Interviewer: The target is an RNA-binding protein from Caballeronia choica: MADLWMGNVEPGTTDEEIKEFLIKYGFPPFDAIEHIEGDGSRPAVLLTFAGVGPEALRHLQPRVHDMFWKNHKINVQVMKDRSE

The starting nanobody, numbered sequentially along its chain: QVQLQESGGGLVQAGGSLTLSCAVSGLTSSDSAVGWFRQAPGKEREFVAAIRWNSGRTYYTDSVKGRFTISRDNAKNTVFLQMNSLKPEDTAVYYCAAFEPIERLSGGSVRYKAYWGQGTQVTVSS

In silico complex, binder last:
Amino acid sequence: MADLWMGNVEPGTTDEEIKEFLIKYGFPPFDAIEHIEGDGSRPAVLLTFAGVGPEALRHLQPRVHDMFWKNHKINVQVMKDRSE
Amino acid sequence: QVQLQESGGGLVQAGGSLTLSCAVSGLTSSDSAVGWFRQAPGKEREFVAAIRWNSGRTYYTDSVKGRFTISRDNAKNTVFLQMNSLKPEDTAVYYCAAFEPIERLSGGSVRYKAYWGQGTQVTVSS
């Protein structure tokens, strides 16, 4: 299991749009999504991938990090759980 | 209403340590999370670390792995970010943020509202 943070996503972007975008760049489909609404601008999502570990995401993350997508430069970060 | 007050920022030498604190009030749900973000000049705000209020599960961005520790003191509603082995690239304004659930979506996902503090400057000199 591994988690990915995607920040600065265009408001109103659907779960399906996010999933299709990431699949286009080689990511597996995410298994869960949590939405972080800011003050109405620059929302973010936390994505959970059940069938892969963090190393897979680290390999893929540079393909999309700092990319302009839907008029915003997205911030994509691999997340680490220290509870193990 | 959720309120956040950061403290502990300052100037520190590379290799040094600093502890940030965030006093949190007004949380209404145990499913909330509290965390830290940072913004360096000319860059977008980026996630640093977070802790879930109910489970204590922690999350860290990969770039701070092993160097930063997020923790909380539930008795005082305070969240801490211990920053060790600081590097000049850690220089930024650090923001405390709280995430309260506002909507449970189909498939078990949750929508959160974010609340932000005013930020505290951390400067790491070489």
């Amino acid at each position: 299991m591994a988690d990915l943070w995607m920040g600065n996503v265009e408001p109103g972007t659907t779960d399906e749009e996010i999933k299709e975008f990431l699949i286009k760049y080689g990511f597996p489909p995410f298994d869960a999504i949590e939405h972080i609404e800011g003050d109405g601008s620059r929302p973010a999502v936390l994505l959970t991938f059940a069938g892969v570990g963090p190393e897979a995401l680290r390999h893929l993350q540079p393909r999309v990090h700092d990319m302009f997508w839907k008029n915003h430069k997205i911030n994509v970060q691999v997340m680490k759980d220290r509870s193990e | 209403q959720v309120q956040l007050q950061e403290s502990g920022g300052g100037l520190v030498q590379a290799g040094g340590s600093l502890t940030l604190s965030c006093a949190v009030s007004g949380l209404t749900s145990s499913d909330s999370a509290v965390g830290w973000f940072r913004q360096a000049p000319g860059k977008e705000r980026e996630f640093v670390a977070a802790i879930r209020w109910n489970s204590g599960r922690t999350y860290y961005t990969d770039s701070v792995k092993g160097r930063f520790t997020i923790s909380r003191d539930n008795a005082k509603n305070t969240v801490f970010l211990q920053m060790n082995s600081l590097k000049p690239e850690d220089t930024a304004v650090y923001y405390c943020a709280a995430f309260e659930p506002i909507e449970r979506l189909s498939g078990g996902s949750v929508r959160y509202k974010a609340y932000w503090g005013q930020g505290t400057q951390v400067t790491v000199s070489s």

Designer: All structures and binding outcomes here are computed predictions, and none has been measured.

Interviewer: Would mutating the binder's R to F at position 52, R to K at 57, T to V at 58 and R to S at 111 tighten or loosen its predicted grip?

Designer: Loosen it greatly, leaving no reliable pose. The three arginines form salt bridges in the baseline: R52 with target E34, R57 with target D3 and D81, and R111 with target E37. Disturbing them together is a plausible cause.

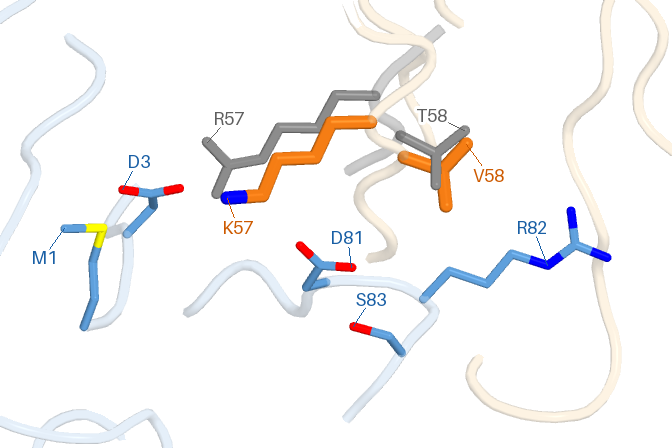
R to K at 57 and T to V at 58 near target D3, D81 and R82, with old side chains gray, new ones orange and target residues blue. Each close-up shows one of several predicted models, with close polar atoms joined by dashes; the description keeps to bonds found in a majority of the models.

Interviewer: After R to Y at 57 and F to Y at 99, does it bind more or less avidly?

Designer: Far less, the prediction says, with no dependable pose. Tyrosine cannot replace R57's charge in CDR2, and in CDR3 it adds a hydroxyl where F99 rests against the target's hydrophobic I36.

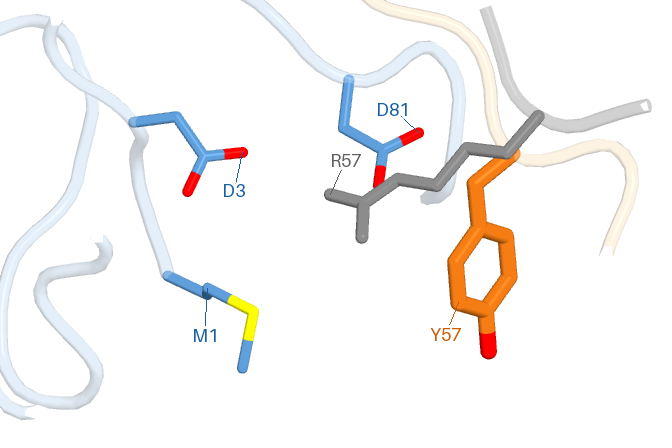
R to Y at 57 near target D3 and D81.

Interviewer: Is binding preserved with R to Y at 52, F to L at 99, L to E at 105 and S to R at 109?

Designer: No, predicted binding falls sharply and the placement is uncertain. The charge facing target E34 goes, and the side chains touching target I36 and I33 change too, so no single cause stands out.

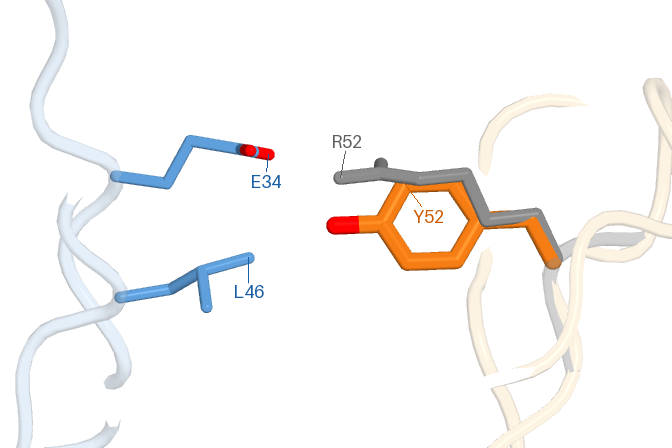
R to Y at 52, overlaid on the baseline pose, near target E34 and L46.

Interviewer: Tell me what R to M at 52 and S to K at 109 do to affinity.

Designer: They lower predicted affinity steeply, without a convincing pose. Methionine is long but cannot pair with target E34, and lysine may crowd the spot where small S109 meets target I33.

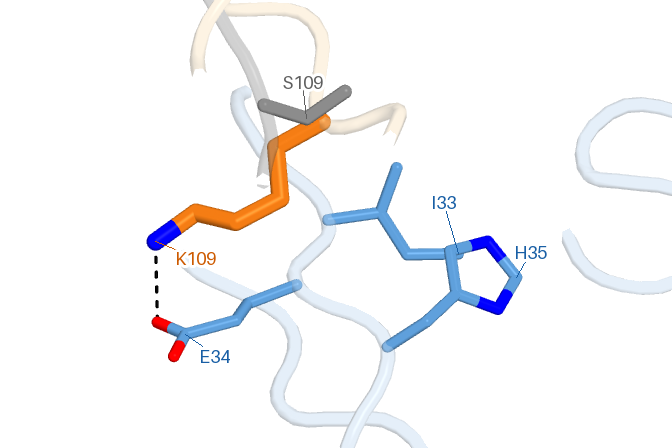
S to K at 109 near target I33, E34 and H35.

Interviewer: Would R to I at 52 and R to Y at 111 tighten or loosen the grip?

Designer: Loosen it markedly in the model, which cannot place the binder reliably. Target E34 and E37 both lose positive partners. The starting design remains the baseline.

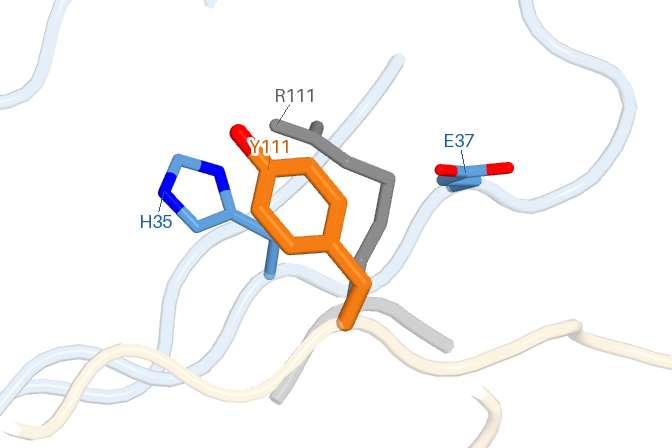
R to Y at 111 near target H35 and E37.

Interviewer: Is binding more or less avid after Y to R at 59, V to A at 110, Y to F at 112 and K to R at 113?

Designer: More avid, as predicted, and all four carry forward. R59 gives up packing on target L46 but forms a salt bridge with target D3. Binder A110 and G108 gain backbone hydrogen bonds to target I33, perhaps because alanine lets the loop sit closer. F112 loses its hydrogen bond to target E34 but keeps its packing, while R113 only grazes the target.

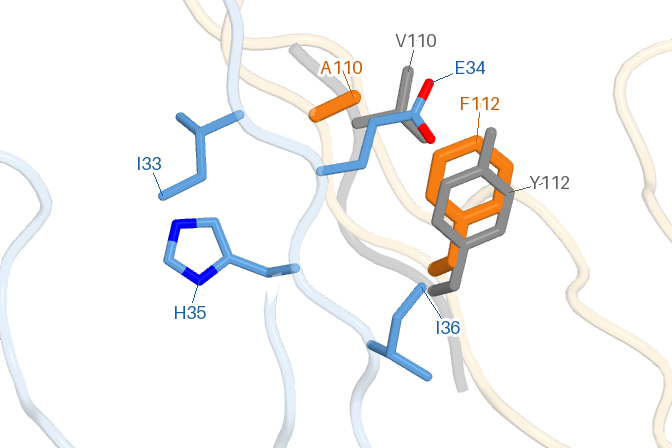
Y to F at 112 and V to A at 110 beside target I33 through I36.

Interviewer: Does binding survive T to I at 58 and F to N at 112?

Designer: Yes, it is predicted to be essentially unchanged, so the baseline stays. I58 leans on target R82. N112 trades packing on target E34 for hydrogen bonds to E34 and the H35 backbone, possibly an even exchange.

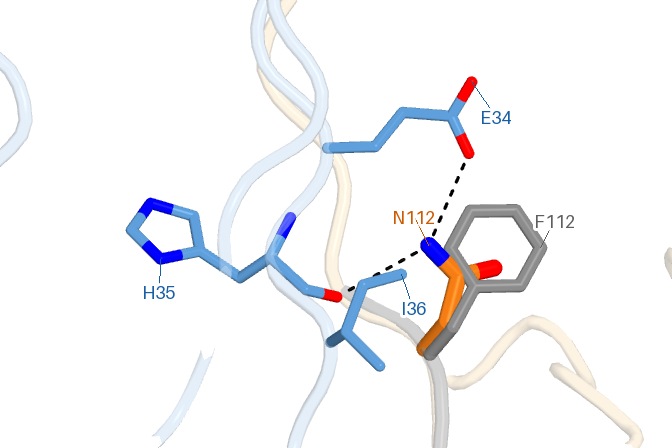
F to N at 112 near target E34, H35 and I36.

Interviewer: What do F to S at 99 and S to L at 109 do to affinity?

Designer: Predicted affinity drops heavily, and no trustworthy pose emerges. Serine offers target I36 little hydrophobic surface, and leucine cannot make the hydrogen bond that S109 now gives target D15.

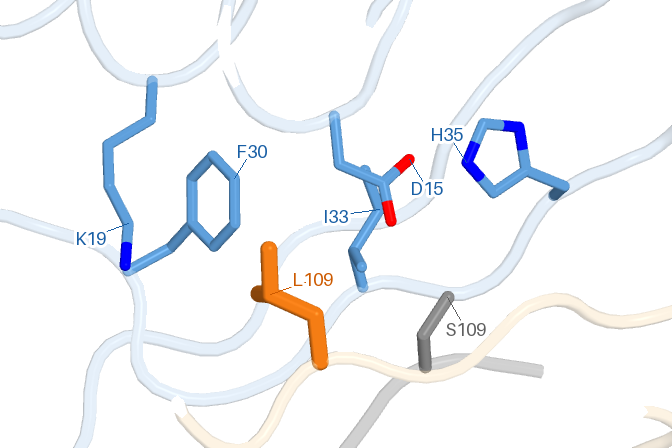
S to L at 109 near target D15, I33 and H35.

Interviewer: Would T to W at 58 and A to L at 110 tighten or loosen the hold?

Designer: Loosen it, by prediction. W58 packs against target R82, but binder positions 108 and 110 both lose their backbone bonds to target I33. That suggests a bulky residue at 110 holds the loop away.

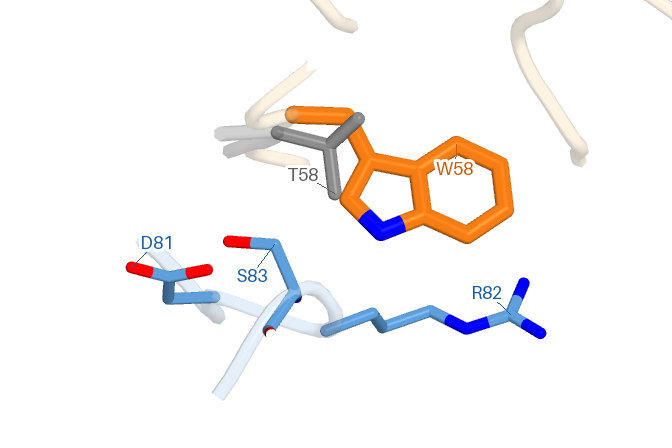
T to W at 58 near target D81, R82 and S83.

Interviewer: With R to Q at 57 and R to M at 111, does it bind more or less avidly?

Designer: Much less, computationally. Q57 loses both salt bridges, and M111 still touches target H35 but cannot pair with E37. Binder R113 takes over that pairing, apparently without making up the loss.

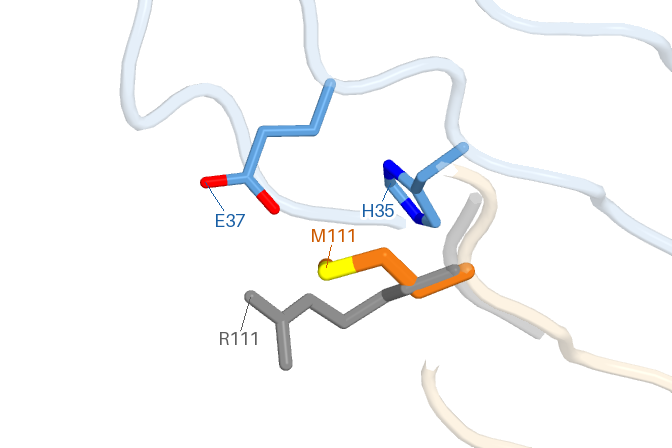
R to M at 111 near target H35 and E37.

Interviewer: Is binding preserved with R to Y at 59, A to T at 110, F to Y at 112 and R to H at 113?

Designer: No, the predicted loss is large. Y59 gives up the salt bridge to target D3, and both backbone bonds to target I33 disappear again. Y112 regains its hydrogen bond to target E34 and H113 touches target G38, seemingly too little in return.

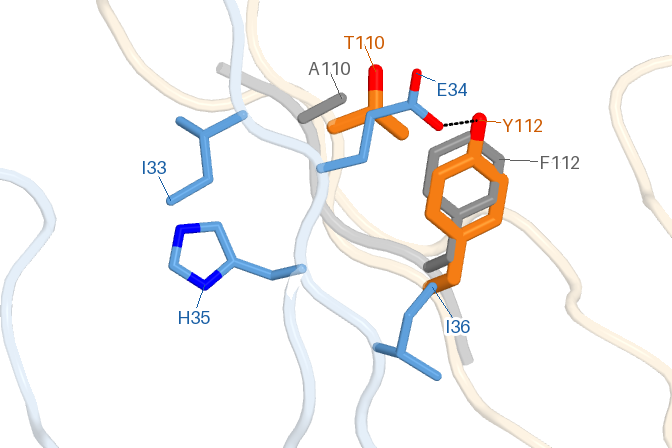
F to Y at 112 and A to T at 110 beside target I33 through I36.

Interviewer: Tell me how D to L at 31 and R to Y at 59 affect affinity.

Designer: They cut predicted affinity severely and leave the pose unresolved. Binder D31, in CDR1, has no stable contact to lose, so suspicion falls on R59's bridge to target D3. Yet the starting design docks with Y59, so contacts explain this only partly.

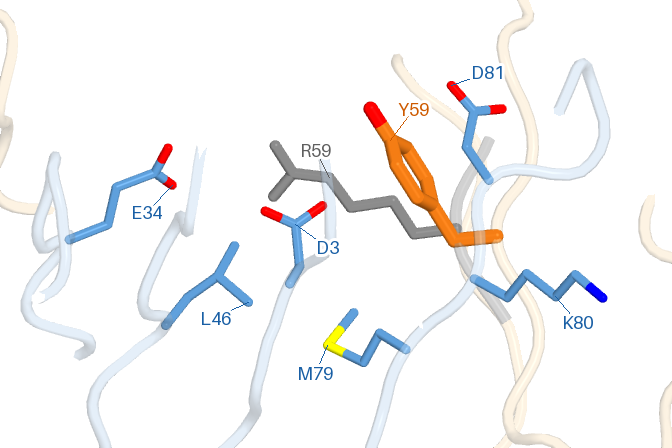
R to Y at 59 near target D3, L46 and M79.

Interviewer: Would R to N at 52 and I to R at 102 tighten or loosen the grip?

Designer: Loosen it, in the model. R102 gains a salt bridge to target E37, but N52 loses the one to E34. Every replacement of R52 so far accompanies a decline, though always alongside other mutations.

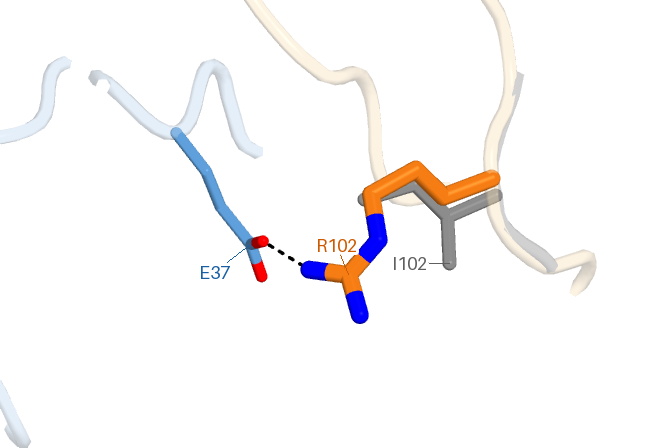
I to R at 102 near target E37.

Interviewer: After R to I at 57 and A to R at 114, is binding more or less avid?

Designer: Less avid, the model suggests. R114 adds packing on target I36 and a hydrogen bond to the target's R42 backbone. But I57 abandons target D3 and D81, and binder R59 and G108 lose contacts too, which probably outweighs the gain.

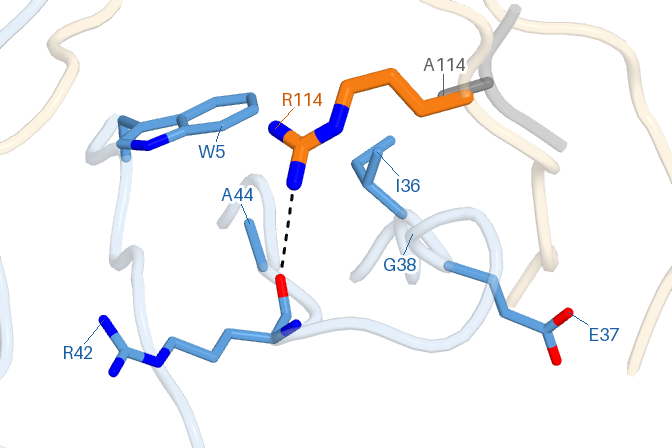
A to R at 114 near target I36, E37 and R42.

Interviewer: Is binding preserved with A to G at 33 and T to E at 58?

Designer: Preserved and improved, as computed, making this the new baseline. Threonine only brushes target R82, whereas glutamate forms a salt bridge with it, and binder K65 now reaches target E84. Binder position 33 has no stable contact either way, but an indirect effect is possible.

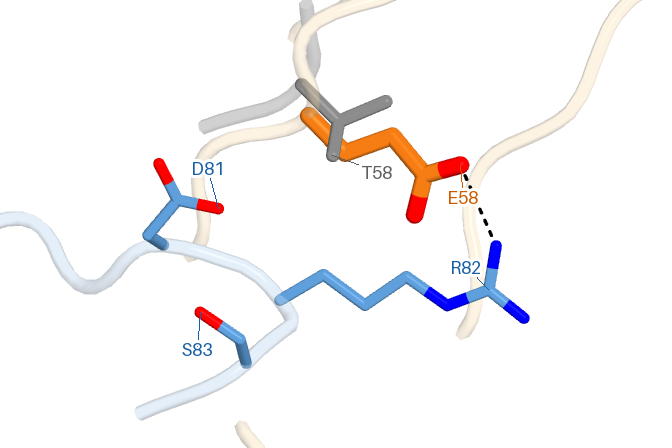
T to E at 58 near target D81, R82 and S83.

Interviewer: What do G to N at 108 and F to N at 112 do to affinity?

Designer: They lower it, by prediction. N108 adds contacts with target D31 and A32, while N112 again swaps packing for hydrogen bonds. N112 appears in an earlier neutral round, so N108 may be responsible, though the contacts don't show why.

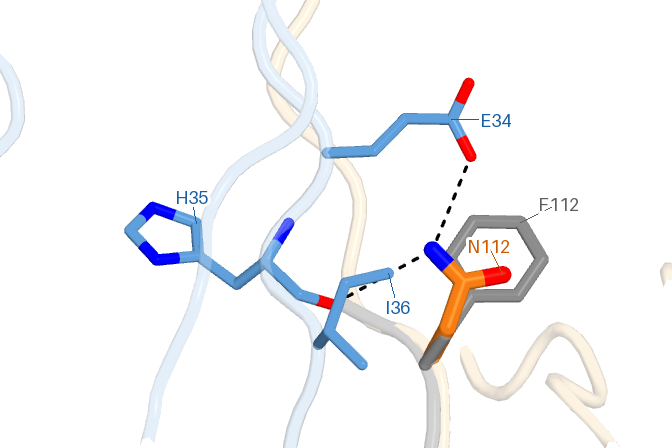
F to N at 112 beside target E34, H35 and I36.

Interviewer: Would G to A at 107 and G to I at 108 tighten or loosen the hold?

Designer: Tighten it, the model says, and both join the baseline. I108 packs on target D31 and keeps the backbone bond to I33, while A107 makes no lasting contact. Replacing two glycines may also stiffen CDR3. The gain comes despite binder K65 losing target E84 and binder D62 losing target K80.

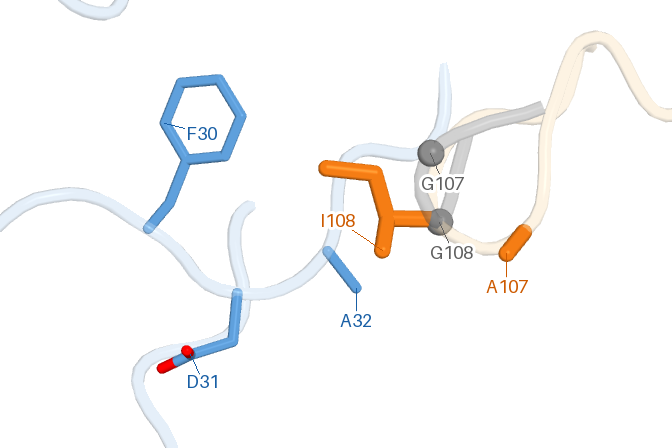
G to I at 108 and G to A at 107 near target F30, D31 and A32.

Interviewer: After E to T at 58 and R to Y at 113, does it bind more or less avidly?

Designer: Far less, by prediction, with no reliable pose. Threonine cannot form the salt bridge to target R82, and tyrosine removes a positive charge near target E37. This round alone cannot separate the two.

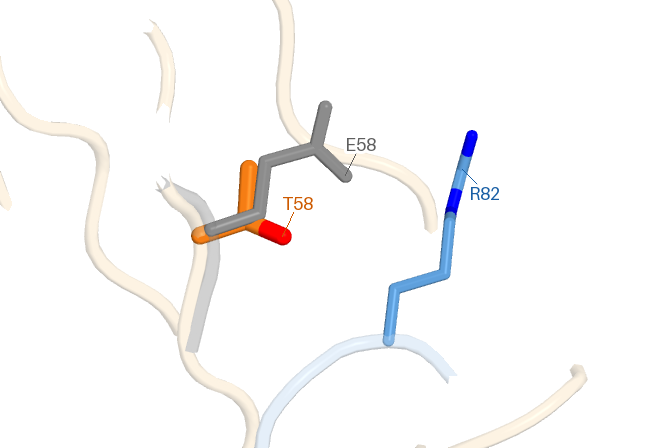
E to T at 58, overlaid on the baseline pose, near target R82.

Interviewer: Is binding preserved with E to T at 58 and R to K at 113?

Designer: Yes, predicted binding is about the same, so the baseline stands. The bridge to target R82 goes, and K113 hydrogen-bonds to the target's G38 backbone. Only position 113 differs from the previous round, which points to tyrosine there as the problem.

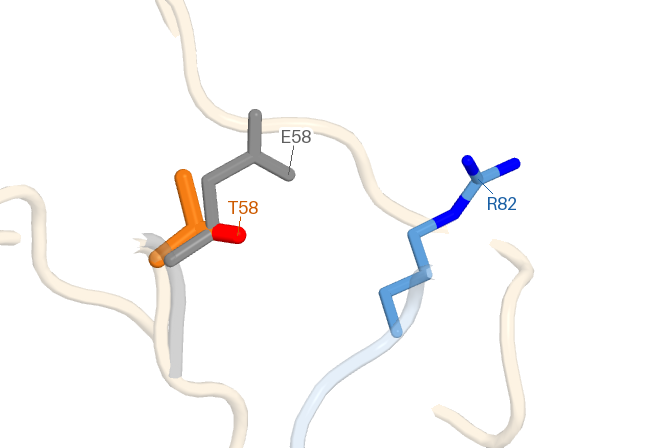
E to T at 58 near target R82.

Interviewer: Which design comes out best?

Designer: The baseline from round 17, predicted to bind far better than the start, with a confident interface: QVQLQESGGGLVQAGGSLTLSCAVSGLTSSDSGVGWFRQAPGKEREFVAAIRWNSGRERYTDSVKGRFTISRDNAKNTVFLQMNSLKPEDTAVYYCAAFEPIERLSAISARFRAYWGQGTQVTVSS

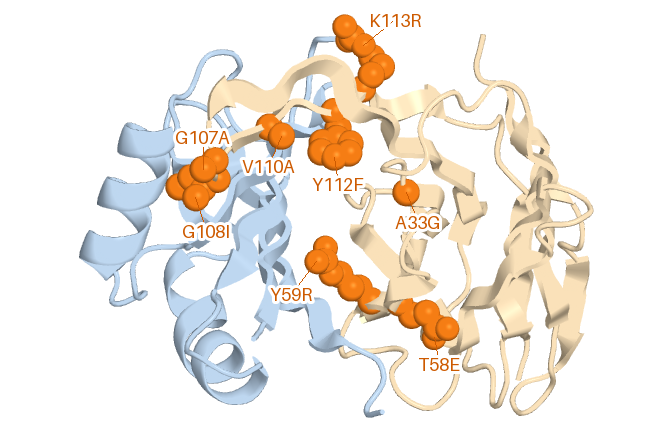
The final complex, target pale blue and binder pale orange, with changed side chains as orange spheres.

Interviewer: What does this target want from a binder?

Designer: The predictions favor arginines at binder positions 52, 57, 59 and 111, facing the target's acidic E34, D3, D81 and E37. Glutamate at 58 suits target R82 but seems dispensable.

They also favor CDR3 pairing its backbone with target I33, H35 and E37, with isoleucine at 108, serine at 109, small alanine at 110, and phenylalanines at 99 and 112 against target I36. In the binder's framework, F37 and F47 cover target W5, while E44 and D62 pair with target R42 and R58. These are never varied.

The predictions argue against replacing those four arginines, enlarging 109 or 110, or putting tyrosine at 113 in place of a positive residue. Because the mutations come in groups, most of these single-position preferences remain inferences.